# Supplementary Note: Sequence Changes in a 63-Residue Minibinder Against a Thioredoxin-like Fold Domain

## Target and site

The target is a thioredoxin-like fold domain-containing protein from an Oceanospirillaceae bacterium; the sequence shown may be one domain of it.

Target sequence: MLPISSVWADTFVVFERPQQLHPDRVLVLVAEIENCSFCERVKQDFLLPLSLNKQWSSRFQVARIDLDSPQKLVDFVGQTTSQKAFAASLGADFSPTLMFLNPLSGARVGEDIVGLVTPDFYGFYLQQQIARAHEQLSQ

The site combines a few helix residues (Phe38, Arg41, Lys84) with several loops: Ile33 to Cys36, Leu67 and Asp68, Gly91 to Pro96, and Val114 to Asp120. It is therefore mixed in character. Phe38, Phe94 and Val117 offer nonpolar surface, while Glu34, Asp68, Asp93 and Asp120 carry negative charge.

Structures and outcomes alike are computed by a model, and no assay stands behind any of them.

## Starting binder

Starting sequence: QSFRFNFYRRDGQYVLKAALFYYRRDGRREILAFMLRRADNPAEMIRLARRAMALFRRLARRR

Predicted complex (target, then binder):
């Protein structure tokens, strides 16, 4: 049984395969590393509240990858690779990085948010990118 | 606006912690961006530092 304090730390699932994704929701892919306070701030202060907001929750879904992890996943072309190699293939170098992807193809449908940028405005920027990405999916 | 790059060694790896910031009128530092990455060797650290600088220059130009 996990301690109560550990339960809230991993609210979002790890990306393991495209088949786990809802086909009509923008994939917000979080590239992170262990012991990243900026990543925790992004997840807890911005992604989690937005994922619980009924005006937004049907437009996106969140999954995580670790930039340094050898843990395996199946990519968007059906090949097994590591989280580290997959993140590198997407050009994600820094923690945290949010990528906005088509859940079926893995193609970018929004502009990456690299780093915890402009904390006072991060929520508005996040909403803007989800809205752009969701519109792109509908086209 | 100012960049700060901290390079240090932790648990046998190199760590880059990068920040873009400015000083407010009251002298307090306002952070515009934070990011970090680990690397296994100095060549990768150099690549990451160049990439971080390019990203911060783009952020500093935005309105």
């Amino acid at each position: 049984m996990l301690p109560i304090s550990s339960v809230w730390a991993d609210t979002f699932v790890v990306f393991e395969r495209p088949q786990q994704l809802h086909p009509d929701r923008v994939l917000v892919l979080v590239a992170e590393i262990e012991n990243c306070s900026f990543c925790e701030r992004v997840k807890q202060d911005f992604l989690l509240p937005l994922s619980l907001n009924k005006q937004w929750s049907s437009r996106f879904q969140v999954a995580r990858i670790d930039l340094d992890s050898p843990q395996k996943l199946v990519d968007f072309v059906g090949q097994t690779t590591s989280q580290k190699a997959f993140a590198a293939s997407l050009g994600a170098d820094f923690s945290p990085t949010l990528m906005f992807l088509n859940p079926l193809s893995g193609a970018r449908v929004g502009e990456d948010i690299v780093g915890l940028v402009t904390p006072d405005f991060y929520g508005f920027y996040l909403q803007q990118q989800i809205a752009r990405a969701h519109e792109q999916l509908s086209q | 606006q100012s960049f700060r790059f901290n390079f240090y060694r932790r648990d046998g790896q190199y760590v880059l912690k990068a920040a873009l910031f400015y000083y407010r009128r009251d002298g307090r530092r306002e952070i515009l961006a934070f990011m970090l990455r680990r690397a296994d060797n100095p060549a990768e650290m150099i690549r990451l530092a160049r990439r971080a600088m390019a990203l911060f220059r783009r952020l500093a130009r935005r309105r």

The binder meets the target through strand 3 (roughly residues 30 to 38) and helix 1. In the strand, the backbones of Leu32, Phe34 and Leu36 hydrogen-bond with the backbones of target Thr118, Leu116 and Ser95. On the helix, Leu48, Ala52 and Leu55 lie against target Phe94, and Arg47 and Arg51 pair with target Asp93. Each mutant below is compared with the parent sequence, meaning the best design at that point.

## R37Q and L48M

Arg37, in strand 3, forms salt bridges with target Asp68 and Asp93 and hydrogen-bonds to the backbone of Leu67 and Asp93. Leu48, on helix 1, rests against Asp93 and Phe94. The mutant replaces them with glutamine and methionine.

Its predicted target affinity is lower than that of the parent sequence, which stays in place. The model no longer places either residue at the interface with confidence, so there are no new contacts to interpret, and the two mutations cannot be separated.

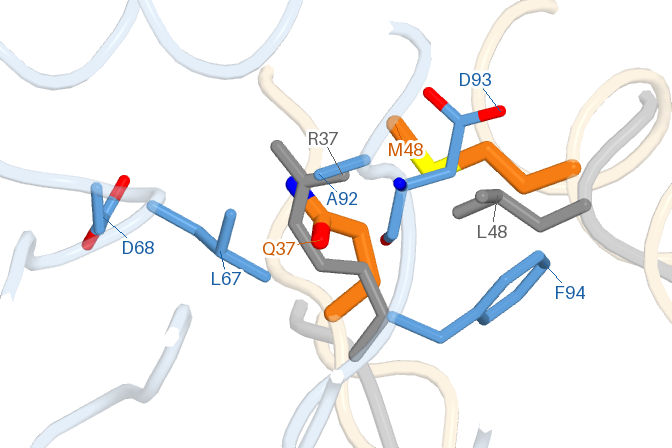
R37Q and L48M near target Leu67, Asp68, Asp93 and Phe94, with old side chains gray, new ones orange and target residues blue. Throughout, dashed lines are the polar contacts of just the one model drawn; the discussion ignores those that don't recur across predictions.

## E30D

Glu30 sits in strand 3 close to target Asp120, a pairing of like charges. The E30D mutation shortens the side chain but keeps its negative charge.

Model output for this mutant shows unaltered binding to the target, and the parent sequence is retained. Asp30 makes no steady contact. Its unchanged charge may be why little is gained.

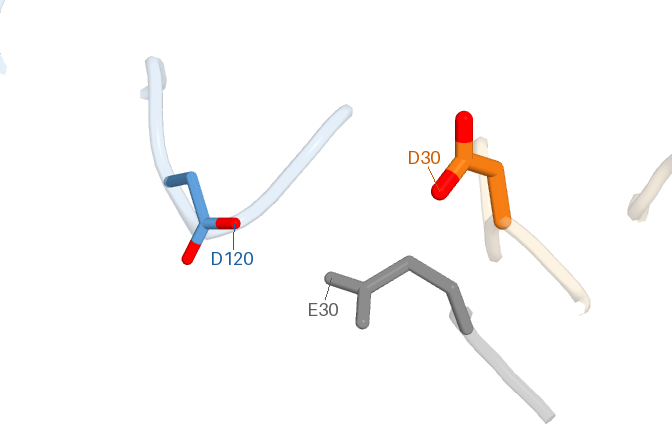
E30D beside target Asp120.

## F34Y

Phe34, in strand 3, lies against target Phe38, while its backbone hydrogen-bonds with that of Leu116. F34Y keeps the aromatic ring and adds a hydroxyl group.

The binder is predicted to bind about as well as before, and the mutation is not carried forward. Tyr34 repeats both contacts, as expected of a similar aromatic residue. Elsewhere, Arg37 loses its hydrogen bond to the Leu67 backbone and Arg62 its salt bridge with target Glu111, without a visible penalty.

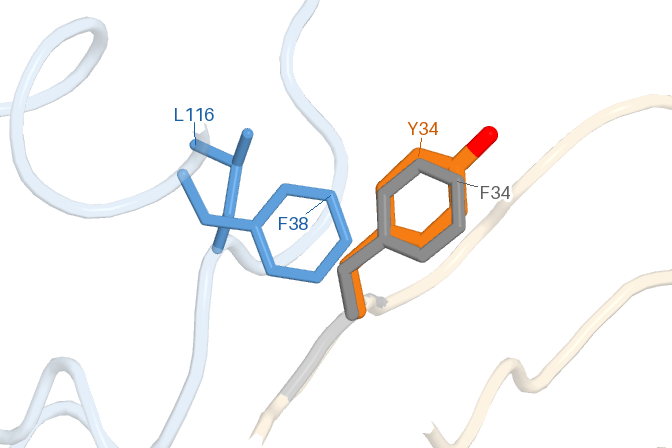
F34Y with target Phe38 and Leu116.

## L32Q, R51H and L55N

Three positions change together. Leu32 contributes a backbone hydrogen bond with target Thr118. On helix 1, Arg51 forms a salt bridge with Asp93 and touches Phe94, and Leu55 also touches Phe94.

Judged against the parent sequence, this mutant's modelled hold on the target is neither firmer nor looser, so the parent stands. Gln32 keeps the backbone bond, His51 hydrogen-bonds to Asp93 and still meets Phe94, and Asn55 shifts to Val114, which binder Met35 now also reaches. The retained contacts may account for the even result, though opposing effects could be hidden within the trio.

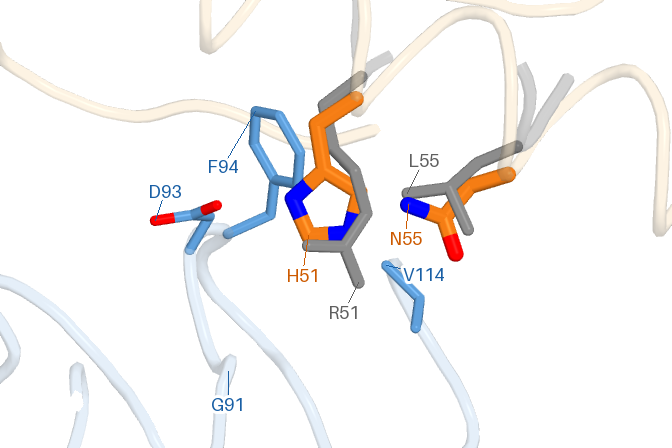
R51H and L55N near target Asp93, Phe94 and Val114.

## L36Q

Leu36, in strand 3, rests against target Ile33 and Phe38, and its backbone hydrogen-bonds with that of Ser95. L36Q exchanges a nonpolar side chain for a polar one.

This mutant is a predicted improvement on the parent sequence and becomes the new parent. Gln36 keeps Ile33 and the backbone bond but trades Phe38 for Cys36, while binder Met35 additionally reaches Val114 and Gly115. These extra contacts may help, but they do not fully explain why a polar residue does better here.

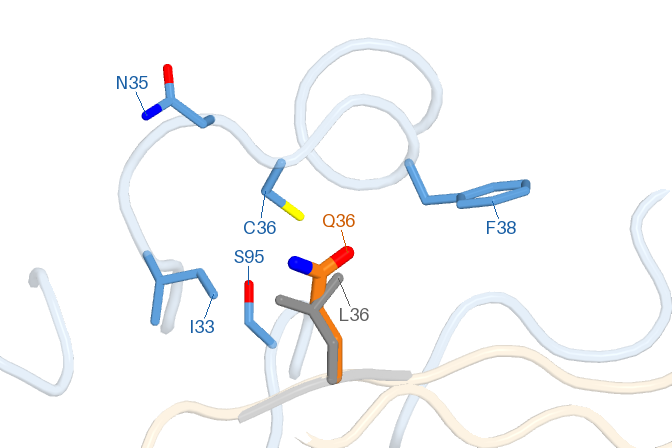
L36Q with target Ile33, Cys36, Phe38 and Ser95.

## I31P, Q36M and L59E

The new Gln36 is changed again, to methionine, alongside two residues at the edge of the interface: Ile31 in strand 3, which only grazes target Pro119, and Leu59 on helix 1, which has marginal contact with Val117.

The computed result is an improvement, and all three mutations are carried forward. Met36 touches Ile33, Cys36 and Phe38 and keeps the backbone bond with Ser95. Pro31 and Glu59 remain peripheral, the latter now near Thr118. Methionine's nonpolar side chain plausibly suits Phe38, but the gain belongs to the set, and some contacts of Met35 and Arg51 are lost along the way.

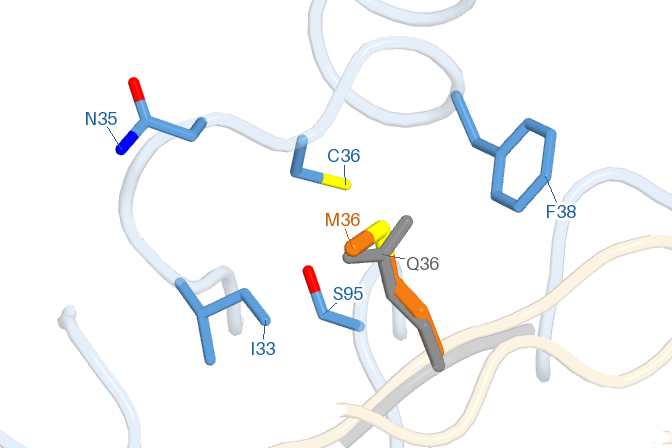
Q36M with target Ile33, Cys36, Phe38 and Ser95.

## M35F

Met35, in strand 3, lies against target Phe94. M35F substitutes an aromatic side chain for a flexible nonpolar one.

Predicted affinity is similar to that of the parent sequence, which is kept. Phe35 holds on to Phe94 and adds Gly115. Both side chains are large and nonpolar, which may be why the model barely distinguishes them.

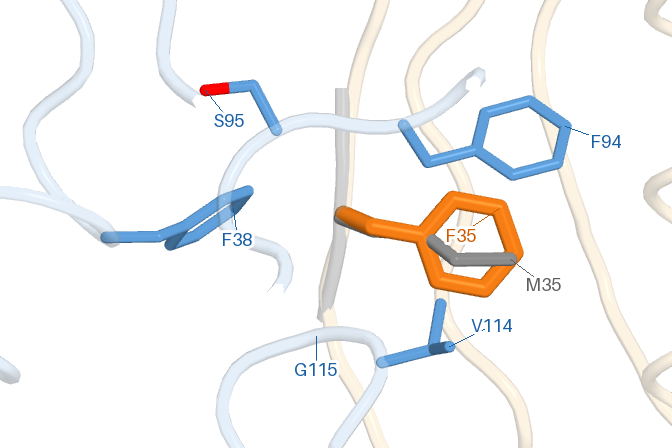
M35F with target Phe94, Val114 and Gly115.

## L32K

Leu32 is known here only for its backbone hydrogen bond with target Thr118. L32K adds a long, charged side chain.

Model output again indicates unaltered binding, and leucine remains. Lys32 preserves the backbone bond and gains a further hydrogen bond to Thr118. That extra polar contact seems to add little.

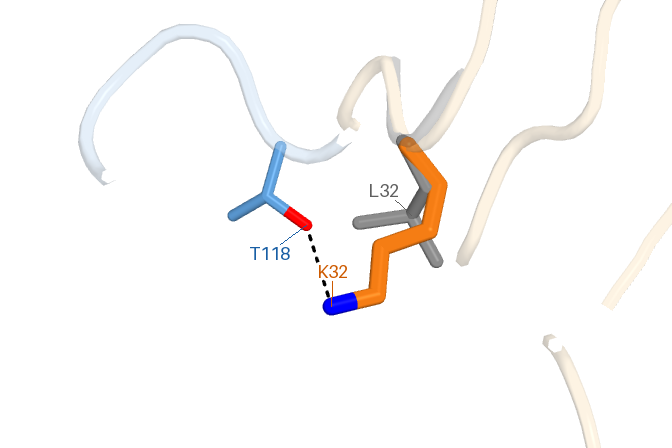
L32K beside target Thr118.

## M36Y and R38K

Met36 covers target Ile33, Cys36 and Phe38. Its strand neighbor Arg38 touches Ile33, hydrogen-bonds to the backbone of Glu34 and forms a salt bridge with Asp68. The mutant carries tyrosine and lysine instead.

The binder is expected to bind worse, and neither mutation is kept. Tyr36 retains the earlier contacts and adds a hydrogen bond to Ser37; Lys38 still touches Ile33 and Asp68 but loses the hydrogen bond and salt bridge. That loss may contribute, although the pair is not separated and some contacts are gained elsewhere.

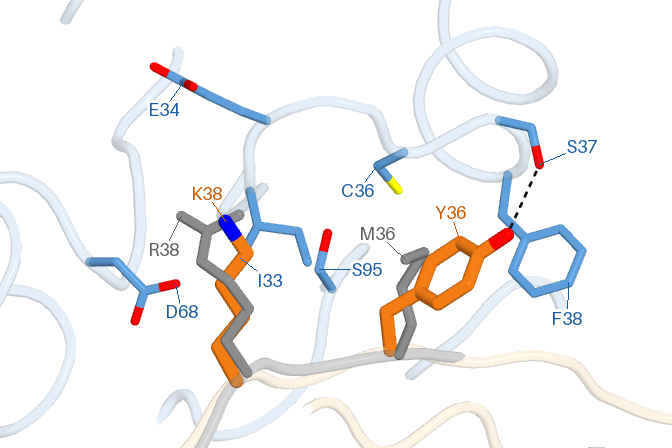
M36Y and R38K near target Ile33, Glu34, Phe38 and Asp68.

## R37K, L48R and E59D

Arg37 still pairs with target Asp68 and Asp93, and Leu48 still lies against Asp93 and Phe94. Glu59 is marginal, near Thr118. This mutant keeps the charge at 37, introduces one at 48 and shortens the side chain at 59.

Its modelled hold is much looser than that of the parent sequence, which remains unchanged. No confident placement is predicted for any of the three residues. Arginine at 48 swaps a nonpolar side chain for a charged one, a possible problem beside Phe94, but the contacts cannot assign blame.

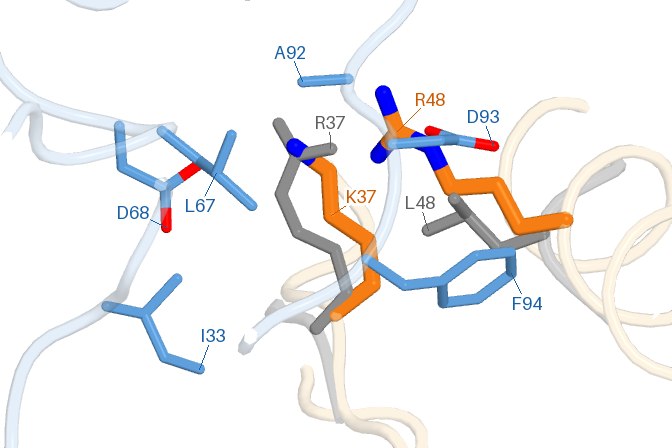
R37K and L48R near target Leu67, Asp68, Asp93 and Phe94.

## M36K and L48T

Met36 and Leu48 both supply nonpolar contact, the first to target Ile33, Cys36 and Phe38, the second to Asp93 and Phe94. Lysine and threonine replace them.

The mutant is a predicted regression from the parent sequence and is set aside. Lys36 hydrogen-bonds to the Asn35 backbone and keeps Cys36 and Phe38, but loses Ile33; Thr48 keeps only Phe94. Reduced nonpolar contact is a plausible cause, with the two contributions unresolved.

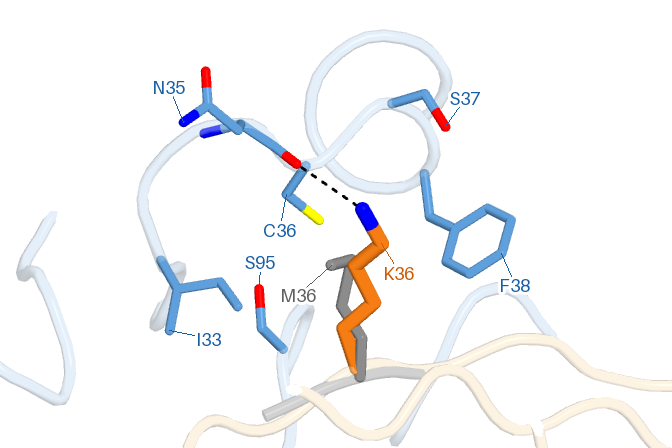
M36K with target Ile33, Asn35, Cys36 and Phe38.

## R37T

Arg37 is now changed alone. In the parent sequence it pairs with target Asp68 and Asp93, hydrogen-bonds to the backbone of Leu67 and Asp93, and touches Leu67 and Phe94. Threonine is shorter and uncharged.

The prediction is an improvement, and R37T is carried forward. Thr37 keeps the hydrogen bond to the Asp93 backbone and the contact with Phe94. Meanwhile, binder Arg10 hydrogen-bonds to the backbones of Glu34 and Asn35, and Lys17 reaches Phe38. These new contacts may offset the lost salt bridges, including one between Arg47 and Asp93.

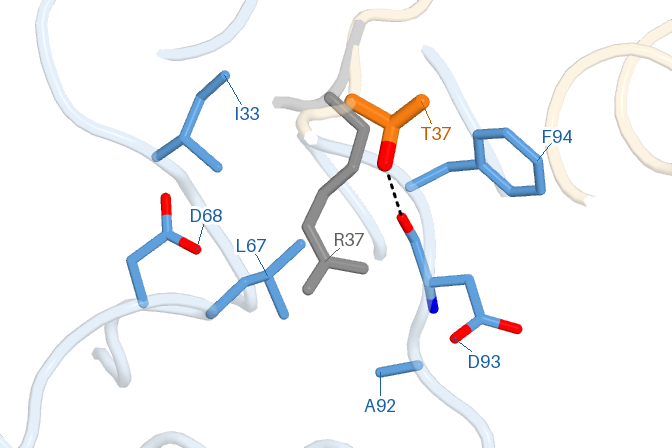
R37T near target Leu67, Asp68, Asp93 and Phe94.

## K17Q

Lys17, in strand 2, lies against target Phe38. K17Q removes the positive charge but leaves a fairly long polar side chain.

This mutant's predicted affinity is similar, and lysine stays. Gln17 still touches Phe38, which suggests that the charge itself matters little, although Arg10 loses its hydrogen bond to Asn35.

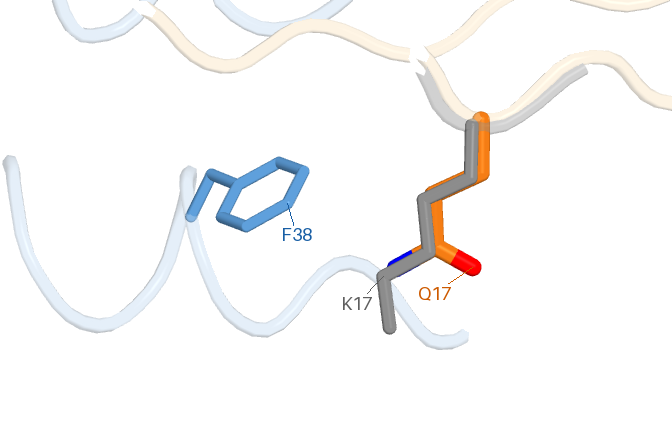
K17Q beside target Phe38.

## M35S and L48M

Met35 touches target Phe94, and Leu48 touches Asp93. The mutant places a small polar serine at 35 and methionine at 48.

Model output shows strongly impaired binding, and the parent sequence is retained. Ser35 still touches Phe94, and Met48 meets both Asp93 and Phe94. Serine offers much less nonpolar surface, a likely weakness, but the listed contacts hardly explain so large a drop, and the mutations are not isolated.

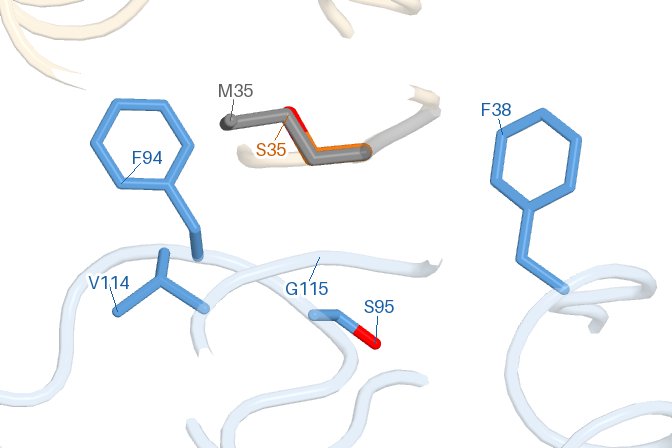
M35S with target Phe94, Val114 and Gly115.

## F34Q and R51K

Phe34 touches target Phe38 and Leu116 and keeps its backbone bond with the latter. Arg51 forms a salt bridge with Asp93 and lies against Phe94. Glutamine and lysine take their places.

The binder is predicted to bind better, and both mutations join the parent sequence. Gln34 keeps Phe38 and the backbone bond; Lys51 keeps every listed contact of Arg51, consistent with its retained positive charge. The source of the gain remains unclear.

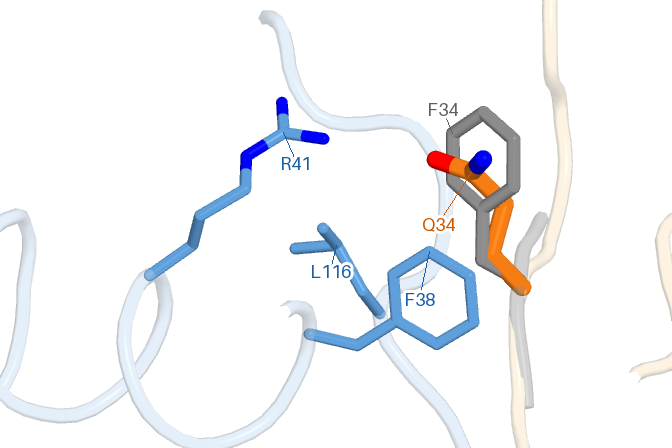
F34Q with target Phe38, Arg41 and Leu116.

## Q13L, K17E and M35F

Gln13, in strand 2, hydrogen-bonds to target Asp68, Lys17 lies against Phe38, and Met35 touches Phe94 and Gly115. All three are replaced together.

Against the parent sequence, this mutant's computed hold is looser, and none of its mutations is kept. Leu13 and Glu17 have no steady contact, while Phe35 keeps its partners and adds Val114. Leucine's side chain cannot hydrogen-bond to Asp68, a probable part of the loss.

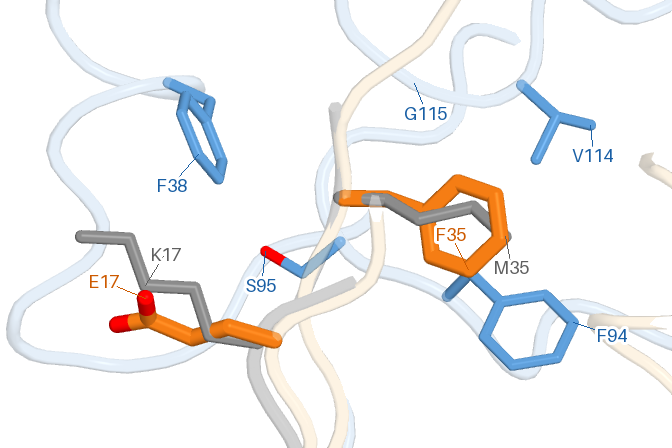
M35F and K17E near target Phe38, Phe94, Val114 and Gly115.

## Final design

The best design overall is the parent sequence after F34Q and R51K. It differs from the start by I31P, F34Q, L36M, R37T, R51K and L59E, and is predicted to bind far better, with a confidently modelled interface.

Final sequence: QSFRFNFYRRDGQYVLKAALFYYRRDGRREPLAQMMTRADNPAEMIRLARKAMALFRREARRR

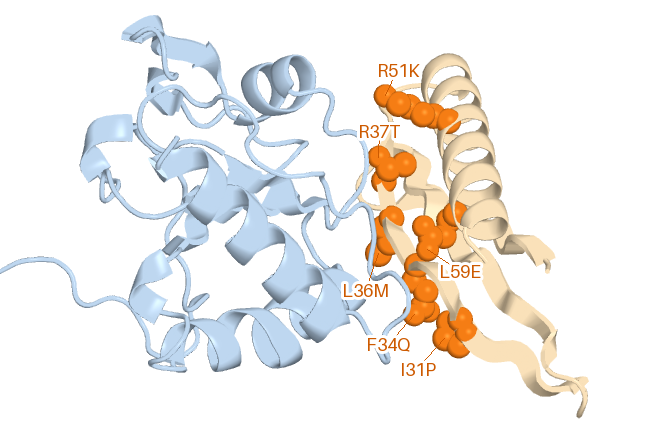
The whole final complex, target pale blue and binder pale orange, with side chains that differ from the start shown as orange spheres.

## What this target wants from a binder

The predictions favor a strand whose backbone bonds with Ser95, Leu116 and Thr118, supported by a helix against Asp93 and Phe94.

Large nonpolar side chains suit position 35, where methionine and phenylalanine score alike when exchanged alone; serine appears only in a much weaker pair. Methionine is the best residue found at 36, facing Ile33, Cys36 and Phe38, although it arrived with other mutations. Leucine at 48 is worth keeping provisionally: every replacement belongs to a losing combination, so its own importance is unproven.

Near the acidic residues, polar or positive side chains fit best: Gln13 and Arg38 toward Asp68, and lysine at 51 toward Asp93. More charge is not always better, since threonine outperforms arginine at 37 when changed alone. Position 34 accepts tyrosine and, in an improving pair, glutamine. Position 17 tolerates glutamine, while glutamate there occurs only in a losing set.

The predictions advise against shrinking the nonpolar contact with Phe94, and against giving up polar contacts with Asp68 without compensation. Position 32 has more freedom, as its backbone bond survives each substitution tried.